# Editing a nanobody against a Pseudomonadota transcriptional repressor

The target was a transcriptional repressor from Pseudomonadota, possibly just one domain of it: MNADQLIRHAHGRVTPARTRVLTTLLDAERALTHLEVAERLAPAVALDRVTLYRTLDWLVEQALAHRVAGEDRTWRFNASPGGAPAHHAHFNCTRCGQIFCIEALTPALALQLPPDFHAQQIELSIKGLCAGCNPA

The starting nanobody (VHH) was: ELQLVESGGGLVQAGGSLTVSCAASGFTFSYAMMHWSRQAPGKERELVATIHDNGNTYYADTVKGRFTISRDNAKNTLYLQMNSLKPEDTAMYYCARLKVRFSPKWYWGQGTQVTVSG

Folding the sequences together gives this model.
Amino acid sequence: MNADQLIRHAHGRVTPARTRVLTTLLDAERALTHLEVAERLAPAVALDRVTLYRTLDWLVEQALAHRVAGEDRTWRFNASPGGAPAHHAHFNCTRCGQIFCIEALTPALALQLPPDFHAQQIELSIKGLCAGCNPA
Amino acid sequence: ELQLVESGGGLVQAGGSLTVSCAASGFTFSYAMMHWSRQAPGKERELVATIHDNGNTYYADTVKGRFTISRDNAKNTLYLQMNSLKPEDTAMYYCARLKVRFSPKWYWGQGTQVTVSG
């Protein structure tokens, strides 16, 4: 589904701000800060700071995106086009500080919990070197 | 539909210089982390250089100081400037992209041959 279809599926009004911001996050290979989203929208679409923050907050509220904090305590955003899966992983590169959402790892988790314990969410955080920072 | 097409390879004398390029299409080039790899006859493919979407670069030790990776996001083109070439740099050079989200996959071009004589 494209951004417009995802917004409609969430029963949201399709606006240029929502479409452009969600498309930017869907196309990203990593989690983006507010500033990075703004940079990728310019010069084609200039959103003022308030509109950008409101749009990102709305996307997170609708579970079309989610937040992750980097080690620099700055929020970053990833698209969540199928809704937030119950389980997913974030890869934190220790050299460049970029955060990558890794969907393929989440379905492979098999956990044995104590009797009558019911998982609602599993979060996996991985630290290492990304493909762009991998030493040879 | 994703395509990576290398060009600019050829024969060059040791100590010489050469630039290879890669035309990219079918994805948002400016958002991608892009790579050059090479494979010499009888050897495994090795990473040569990487350029992040923000312009930060990484080089293999064997080429550091001699090779420069760069990108032109307006032209969807990746470059590798190779200086002080050595016979051991002889290889097929491949443009590559790692797609990280949703269906992680390496995408490779068909390569361009660089041959260093002398």

The site combined a charged patch (target Asp27, Glu29, Arg30 and Arg40), a strand around target Phe100 leading to Glu103, and the target's C-terminal stretch from Cys130 onward. All structures and binding outcomes here were predicted computationally, not measured.

Numbering is sequential along each chain and follows no antibody scheme. Residues belong to the nanobody unless marked as the target's. Each mutant was made from the current lead, meaning the best design so far, and compared with it.

## CDR3 and its neighboring loops

Predicted affinity after Tyr58 to Trp, Arg101 to Tyr and Phe102 to Leu turned out lower. In the starting design, Tyr58 in CDR2 rested against target Pro135. In CDR3, Arg101 formed a salt bridge with target Glu103, and Phe102 lay against target Pro81 and Glu103. Losing the charge pair may have hurt, but the mutant could not be placed reliably, and no edit could be singled out.

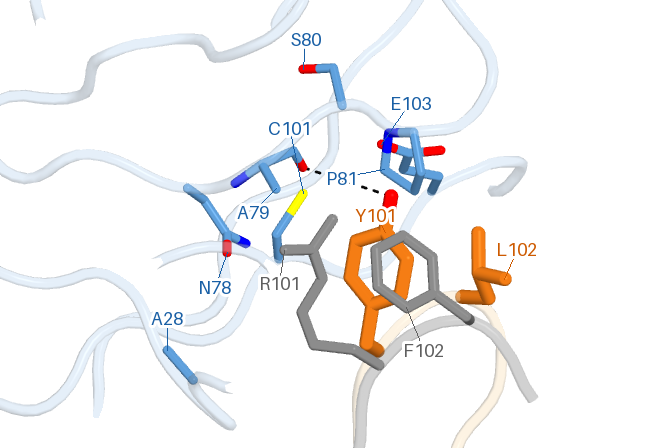
Arg101 to Tyr and Phe102 to Leu near target Pro81 and Glu103, with old side chains gray, new ones orange and target residues blue. Dashes in these pictures mark polar contacts in a single prediction; the text goes by what most predictions agree on, which may be fewer bonds.

Combining Thr28 to Asn, Met33 to Leu and Arg101 to Glu was a predicted loss for binding. In CDR1, Thr28 had grazed target Asp27 and Met33 had leaned on target Phe100. No dependable complex emerged, though a glutamate between target Glu29 and Glu103 would plausibly be repelled.

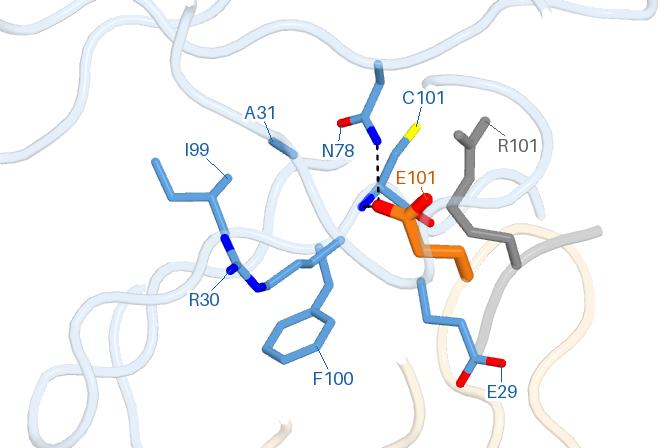
Arg101 to Glu beside target Glu29, Asn78 and Cys101.

Tyr31 to Phe, Leu98 to Asp and Phe102 to Tyr: modelled binding deteriorated sharply versus the current lead. Tyr31 had sat against target Asp27 and Arg40, while Leu98 lightly touched target Glu29 and Ala131. The new geometry was uncertain, so an acid near target Glu29 was only one suspect, alongside the hydroxyl removed at 31 and the one added at 102.

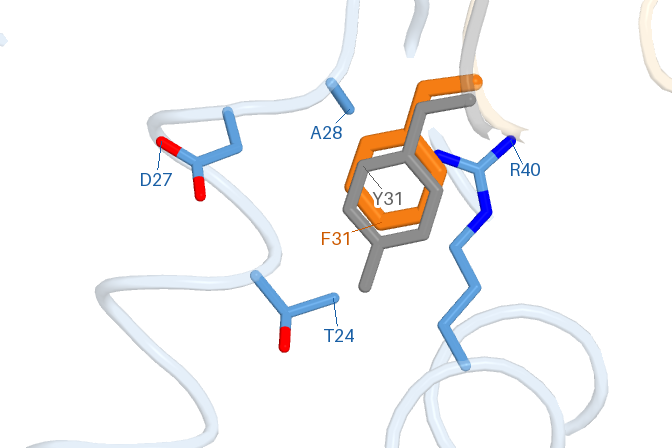
Tyr31 to Phe beside target Asp27 and Arg40.

Tyr31 to Lys with Val100 to Ala was, by prediction, a major setback. Val100 had contacted target Phe100 and made a backbone hydrogen bond to target Glu29. Alanine offers less nonpolar surface, and lysine may have been unwelcome near target Arg40, but there was no trustworthy structure to check either idea. The starting design remained the current lead.

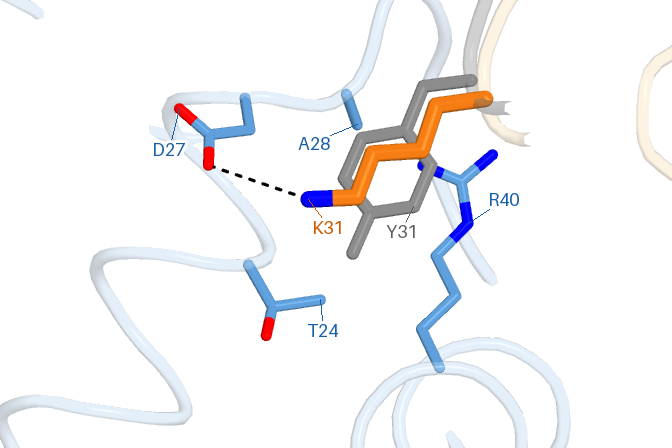
Tyr31 to Lys among target Thr24, Asp27 and Arg40.

## CDR2 and the target's C-terminal stretch

The Tyr58 to Asn mutant was predicted to bind the target better. The ring's contact with target Pro135 gave way to hydrogen bonds with the backbone of target Gly132 and Cys133, although His52 lost its own bond to target Gly132. A small amide suits exposed backbone, but simply shedding bulk may also have helped. This mutant became the current lead.

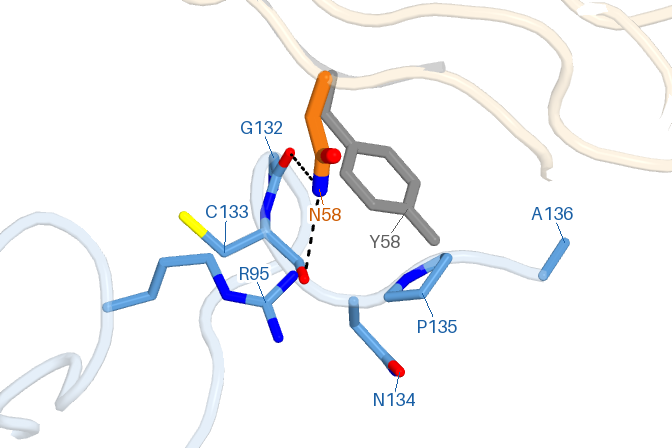
Tyr58 to Asn alongside target Gly132, Cys133 and Pro135.

Computed affinity following His52 to Tyr came out lower. Tyrosine kept histidine's contacts with target Cys96 and Gly132 and added target Gln98 and Cys130, while Asp53 lost a hydrogen bond to target Gln98. The extra contact apparently did not pay for disturbing the local polar arrangement.

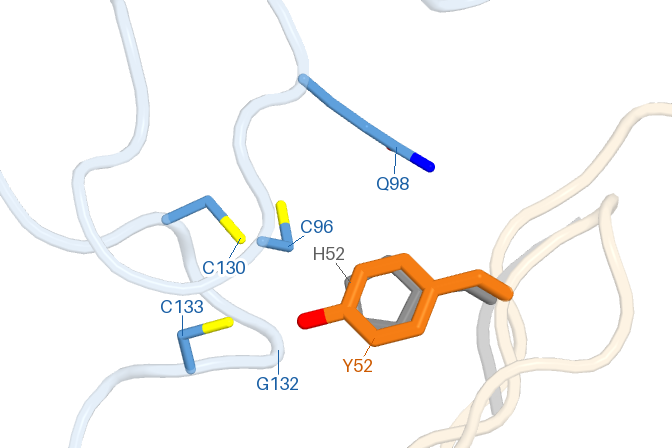
His52 to Tyr among target Cys96, Gln98, Cys130 and Gly132.

Asn58 to Met with Phe102 to Met was a loss for modelled binding. Met58 touched target Arg95 and Cys133 but lacked the amide's hydrogen bonds. Met102 only brushed target Glu103, giving up the backbone bond to it and the contact with target Pro81. Either edit could have been responsible.

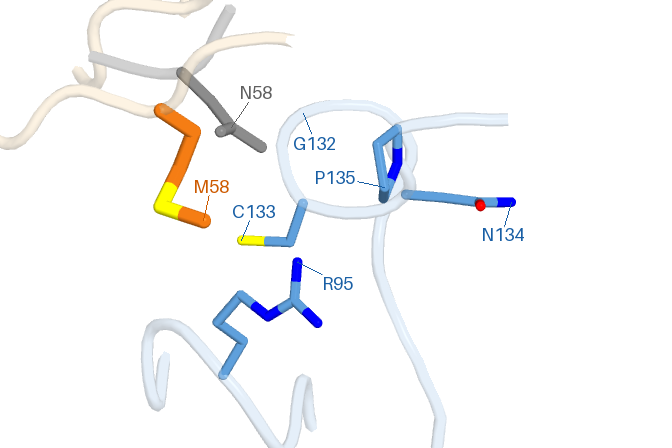
Asn58 to Met near target Arg95 and Cys133.

## CDR1 and the charged patch

Thr28 to Arg: predicted binding held steady versus the current lead. Where threonine had hardly reached target Asp27, arginine lay against it and formed a salt bridge. The cost of desolvating and ordering a long charged side chain may have cancelled the benefit. The edit was not kept.

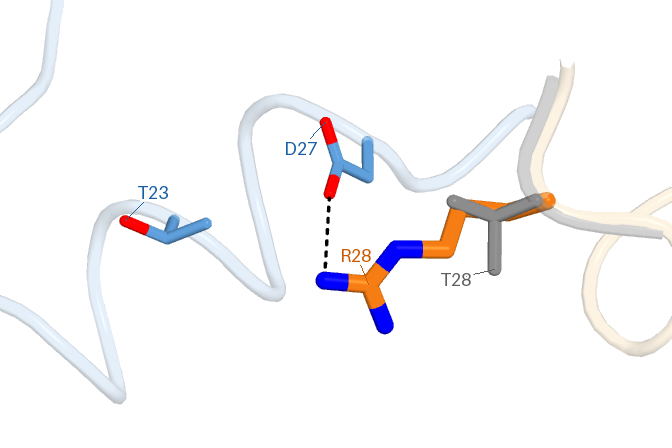
Thr28 to Arg near target Thr23 and Asp27.

Tyr31 to Asn with Lys99 to Asn was a predicted improvement. Tyrosine had simply rested against target Asp27 and Arg40, whereas Asn31 hydrogen-bonded to both and to the backbone of target Asp27. Position 99 lost its faint contact with target Glu29. Elsewhere, Thr28 gained a hydrogen bond to target Asp27, and CDR3 traded its backbone bonds to target Glu29 for bonds from Arg101 to the backbone of target Leu25 and Ala28. The polar fit at 31 seemed the likelier cause, though it was never isolated. Both edits entered the current lead.

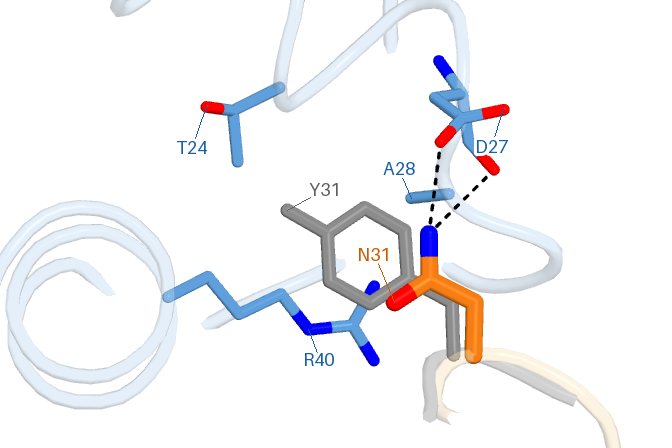
Tyr31 to Asn beside target Asp27 and Arg40.

The mutant carrying Ala32 to Pro, Met33 to Val and Phe102 to Ile was expected to bind far worse. Ala32 had skimmed target Glu29, Met33 had met target Phe100, and Phe102 had met target Glu103. Proline could have distorted CDR1, and the shorter, branched replacements could have fitted poorly, but the binding mode was too uncertain to tell.

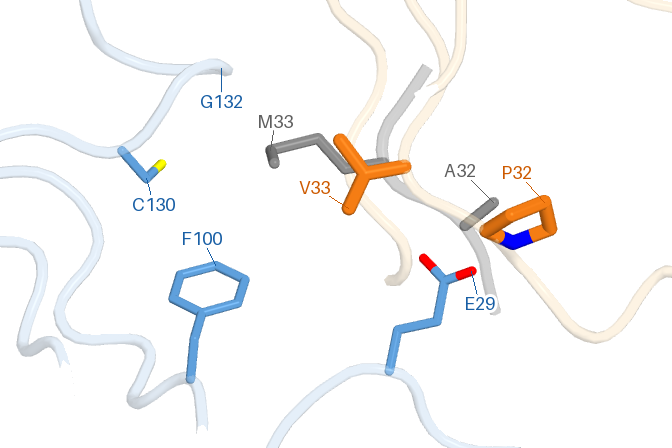
Ala32 to Pro and Met33 to Val near target Glu29 and Phe100.

## Along the target strand around Gln98

Predicted affinity after His52 to Ser and Arg101 to Phe turned out much lower. In the current lead, His52 touched target Cys96 and hydrogen-bonded to target Gln98, while serine made no lasting contact. Phe101 settled against target Pro81 and Cys101 without arginine's hydrogen bonds or its salt bridge to target Glu103. Asp53 also lost its bond to target Gln98. Nonpolar contact seemed a poor substitute for these polar links.

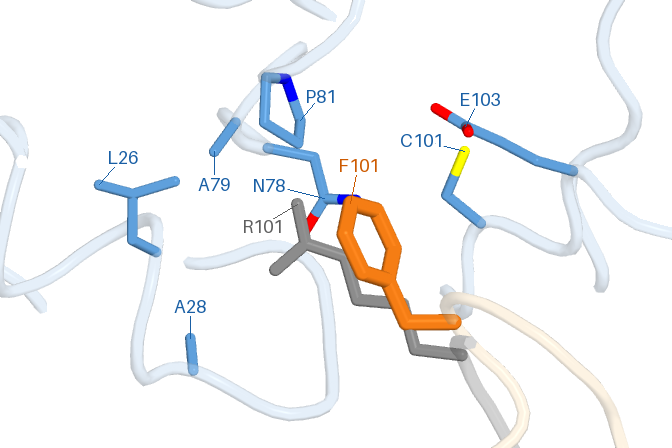
Arg101 to Phe among target Pro81, Cys101 and Glu103.

Together, Thr50 to Ser, His52 to Val and Asn58 to Asp were a large computed loss for binding. Thr50 had contacted target Gly132, and Asn58 had hydrogen-bonded to that residue's backbone. No reliable arrangement was found for the mutant. Possible causes were that aspartate lacks the amide's donor group and that valine cannot replace histidine's bond to target Gln98.

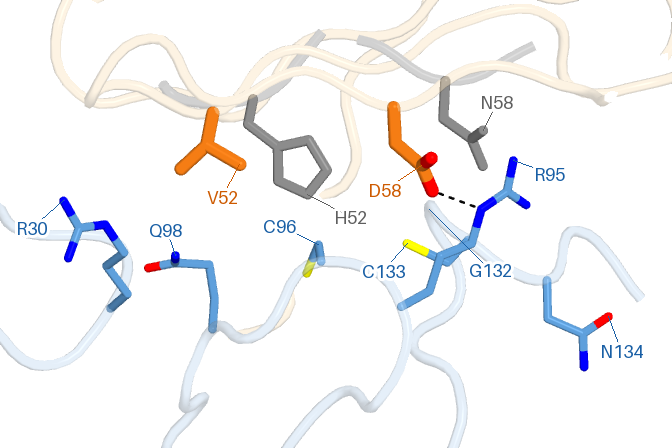
Asn58 to Asp and His52 to Val near target Cys96, Gln98 and Gly132.

His52 to Leu: modelled binding fell far below that of the current lead. Leucine still touched target Cys96 but lost the hydrogen bond to target Gln98. Over in CDR1, Thr28 and Asn31 each lost a bond to target Asp27. Together with the tyrosine result, this suggested that the position favored histidine's particular mix of shape and polarity.

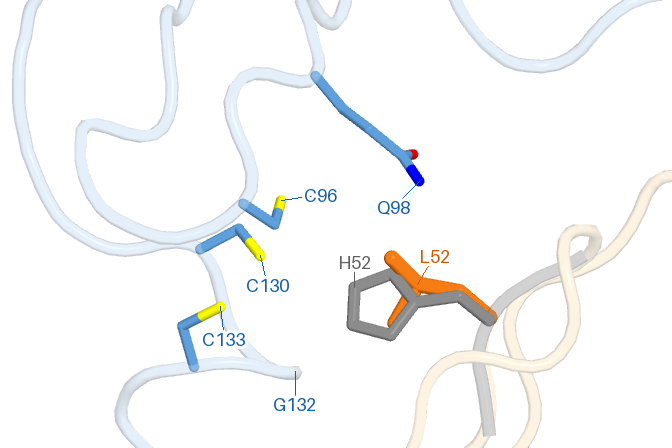
His52 to Leu among target Cys96, Gln98 and Gly132.

## Around target Ala131 and Gly132

The combination of His35 to Phe, Asn56 to Arg and Asn99 to Lys was likely an improvement, going by the prediction. His35 had contacted target Ala131, and Phe35 covered target Gly132 as well. Arg56 reached target Arg95 and Cys96, where asparagine had made no consistent contact. Lys99, the original residue, again grazed target Glu29.

Nearby, Met33 spread onto target Ala131 and Gly132, and Thr50 gained a hydrogen bond to the backbone of target Gly132 as Asn58 lost one. Fuller coverage of these small residues may have helped, but the credit could not be divided. All three edits went into the current lead.

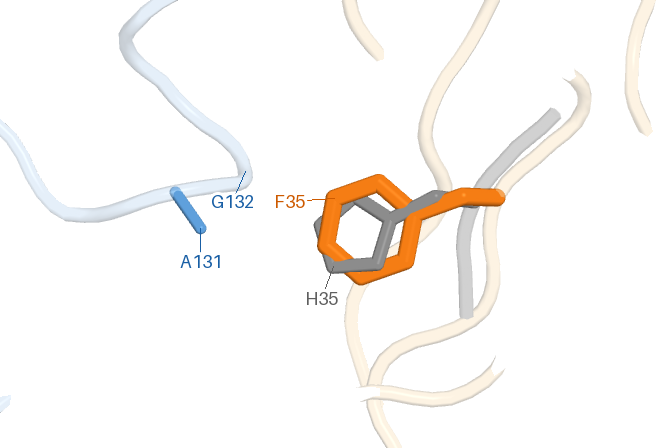
His35 to Phe beside target Ala131 and Gly132.

The mutant with His52 to Tyr and Arg101 to Val was predicted to bind much worse. His52 had been lying against target Cys130 and Gly132, and Arg101 had bonded to target Glu103 and the backbone of target Ala79. The new contacts could not be determined with confidence. However, tyrosine had already fared badly alone, and valine has neither arginine's reach nor its charge.

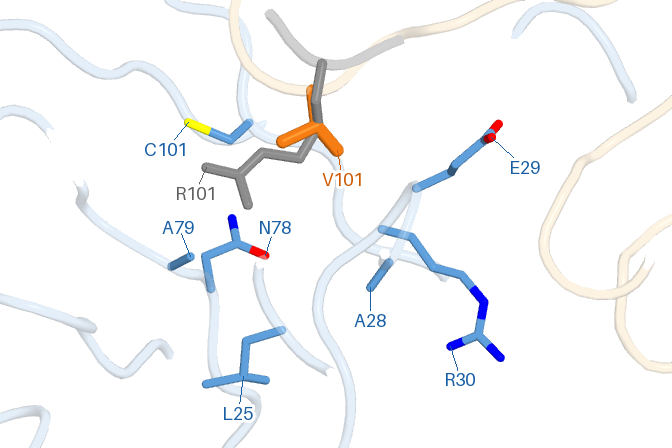
Arg101 to Val near target Glu29, Ala79 and Cys101.

Computed affinity following Asn58 to Gly turned out essentially unchanged. By then Asn58 only rested against target Pro135, and glycine made a glancing contact with target Gly132. With Thr50 supplying the bond to the target backbone, the amide was apparently dispensable. The current lead kept Asn58.

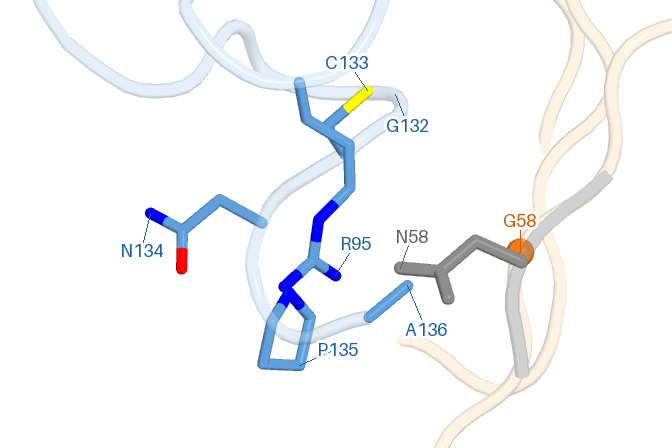
Asn58 to Gly alongside target Gly132 and Pro135.

## The whole interface

The best design overall was: ELQLVESGGGLVQAGGSLTVSCAASGFTFSNAMMFWSRQAPGKERELVATIHDNGRTNYADTVKGRFTISRDNAKNTLYLQMNSLKPEDTAMYYCARLKVRFSPKWYWGQGTQVTVSG

It differed from the start by Tyr31 to Asn, His35 to Phe, Asn56 to Arg and Tyr58 to Asn. It was predicted to bind far better than the starting nanobody, with a confidently modelled interface.

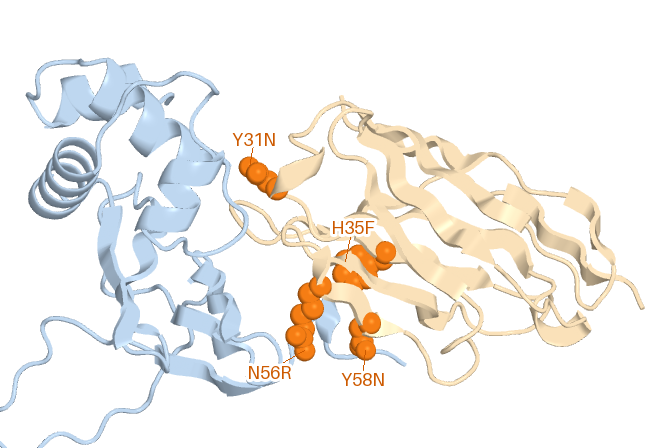
The final complex, with the target pale blue, the nanobody pale orange and side chains that differ from the start as orange spheres.

At the charged patch, the predictions favored polar partners. Asn31 bonded to target Asp27 and Arg40, supported by Thr28. Asp53 paired with target Arg30 and Arg40, and Arg97 with target Glu29, though neither nanobody position was ever varied. Over target Phe100, Ala131 and Gly132, the favored design placed the nonpolar side chains of Met33, Phe35 and Val100.

In CDR2, the predictions favored histidine at 52 and a small residue at 58, with Thr50 bonding to the target backbone and Arg56 reaching target Arg95 and Cys96. In CDR3, they favored keeping the long, positive Arg101 and the aromatic Phe102 beside target Glu103. Every mutant that replaced either fared worse, although each also carried other edits.

The predictions argued against replacing His52 and, less directly, against putting acids near target Glu29 or shortening the side chains on target Phe100. They also gave no reason to value an extra contact or salt bridge for its own sake.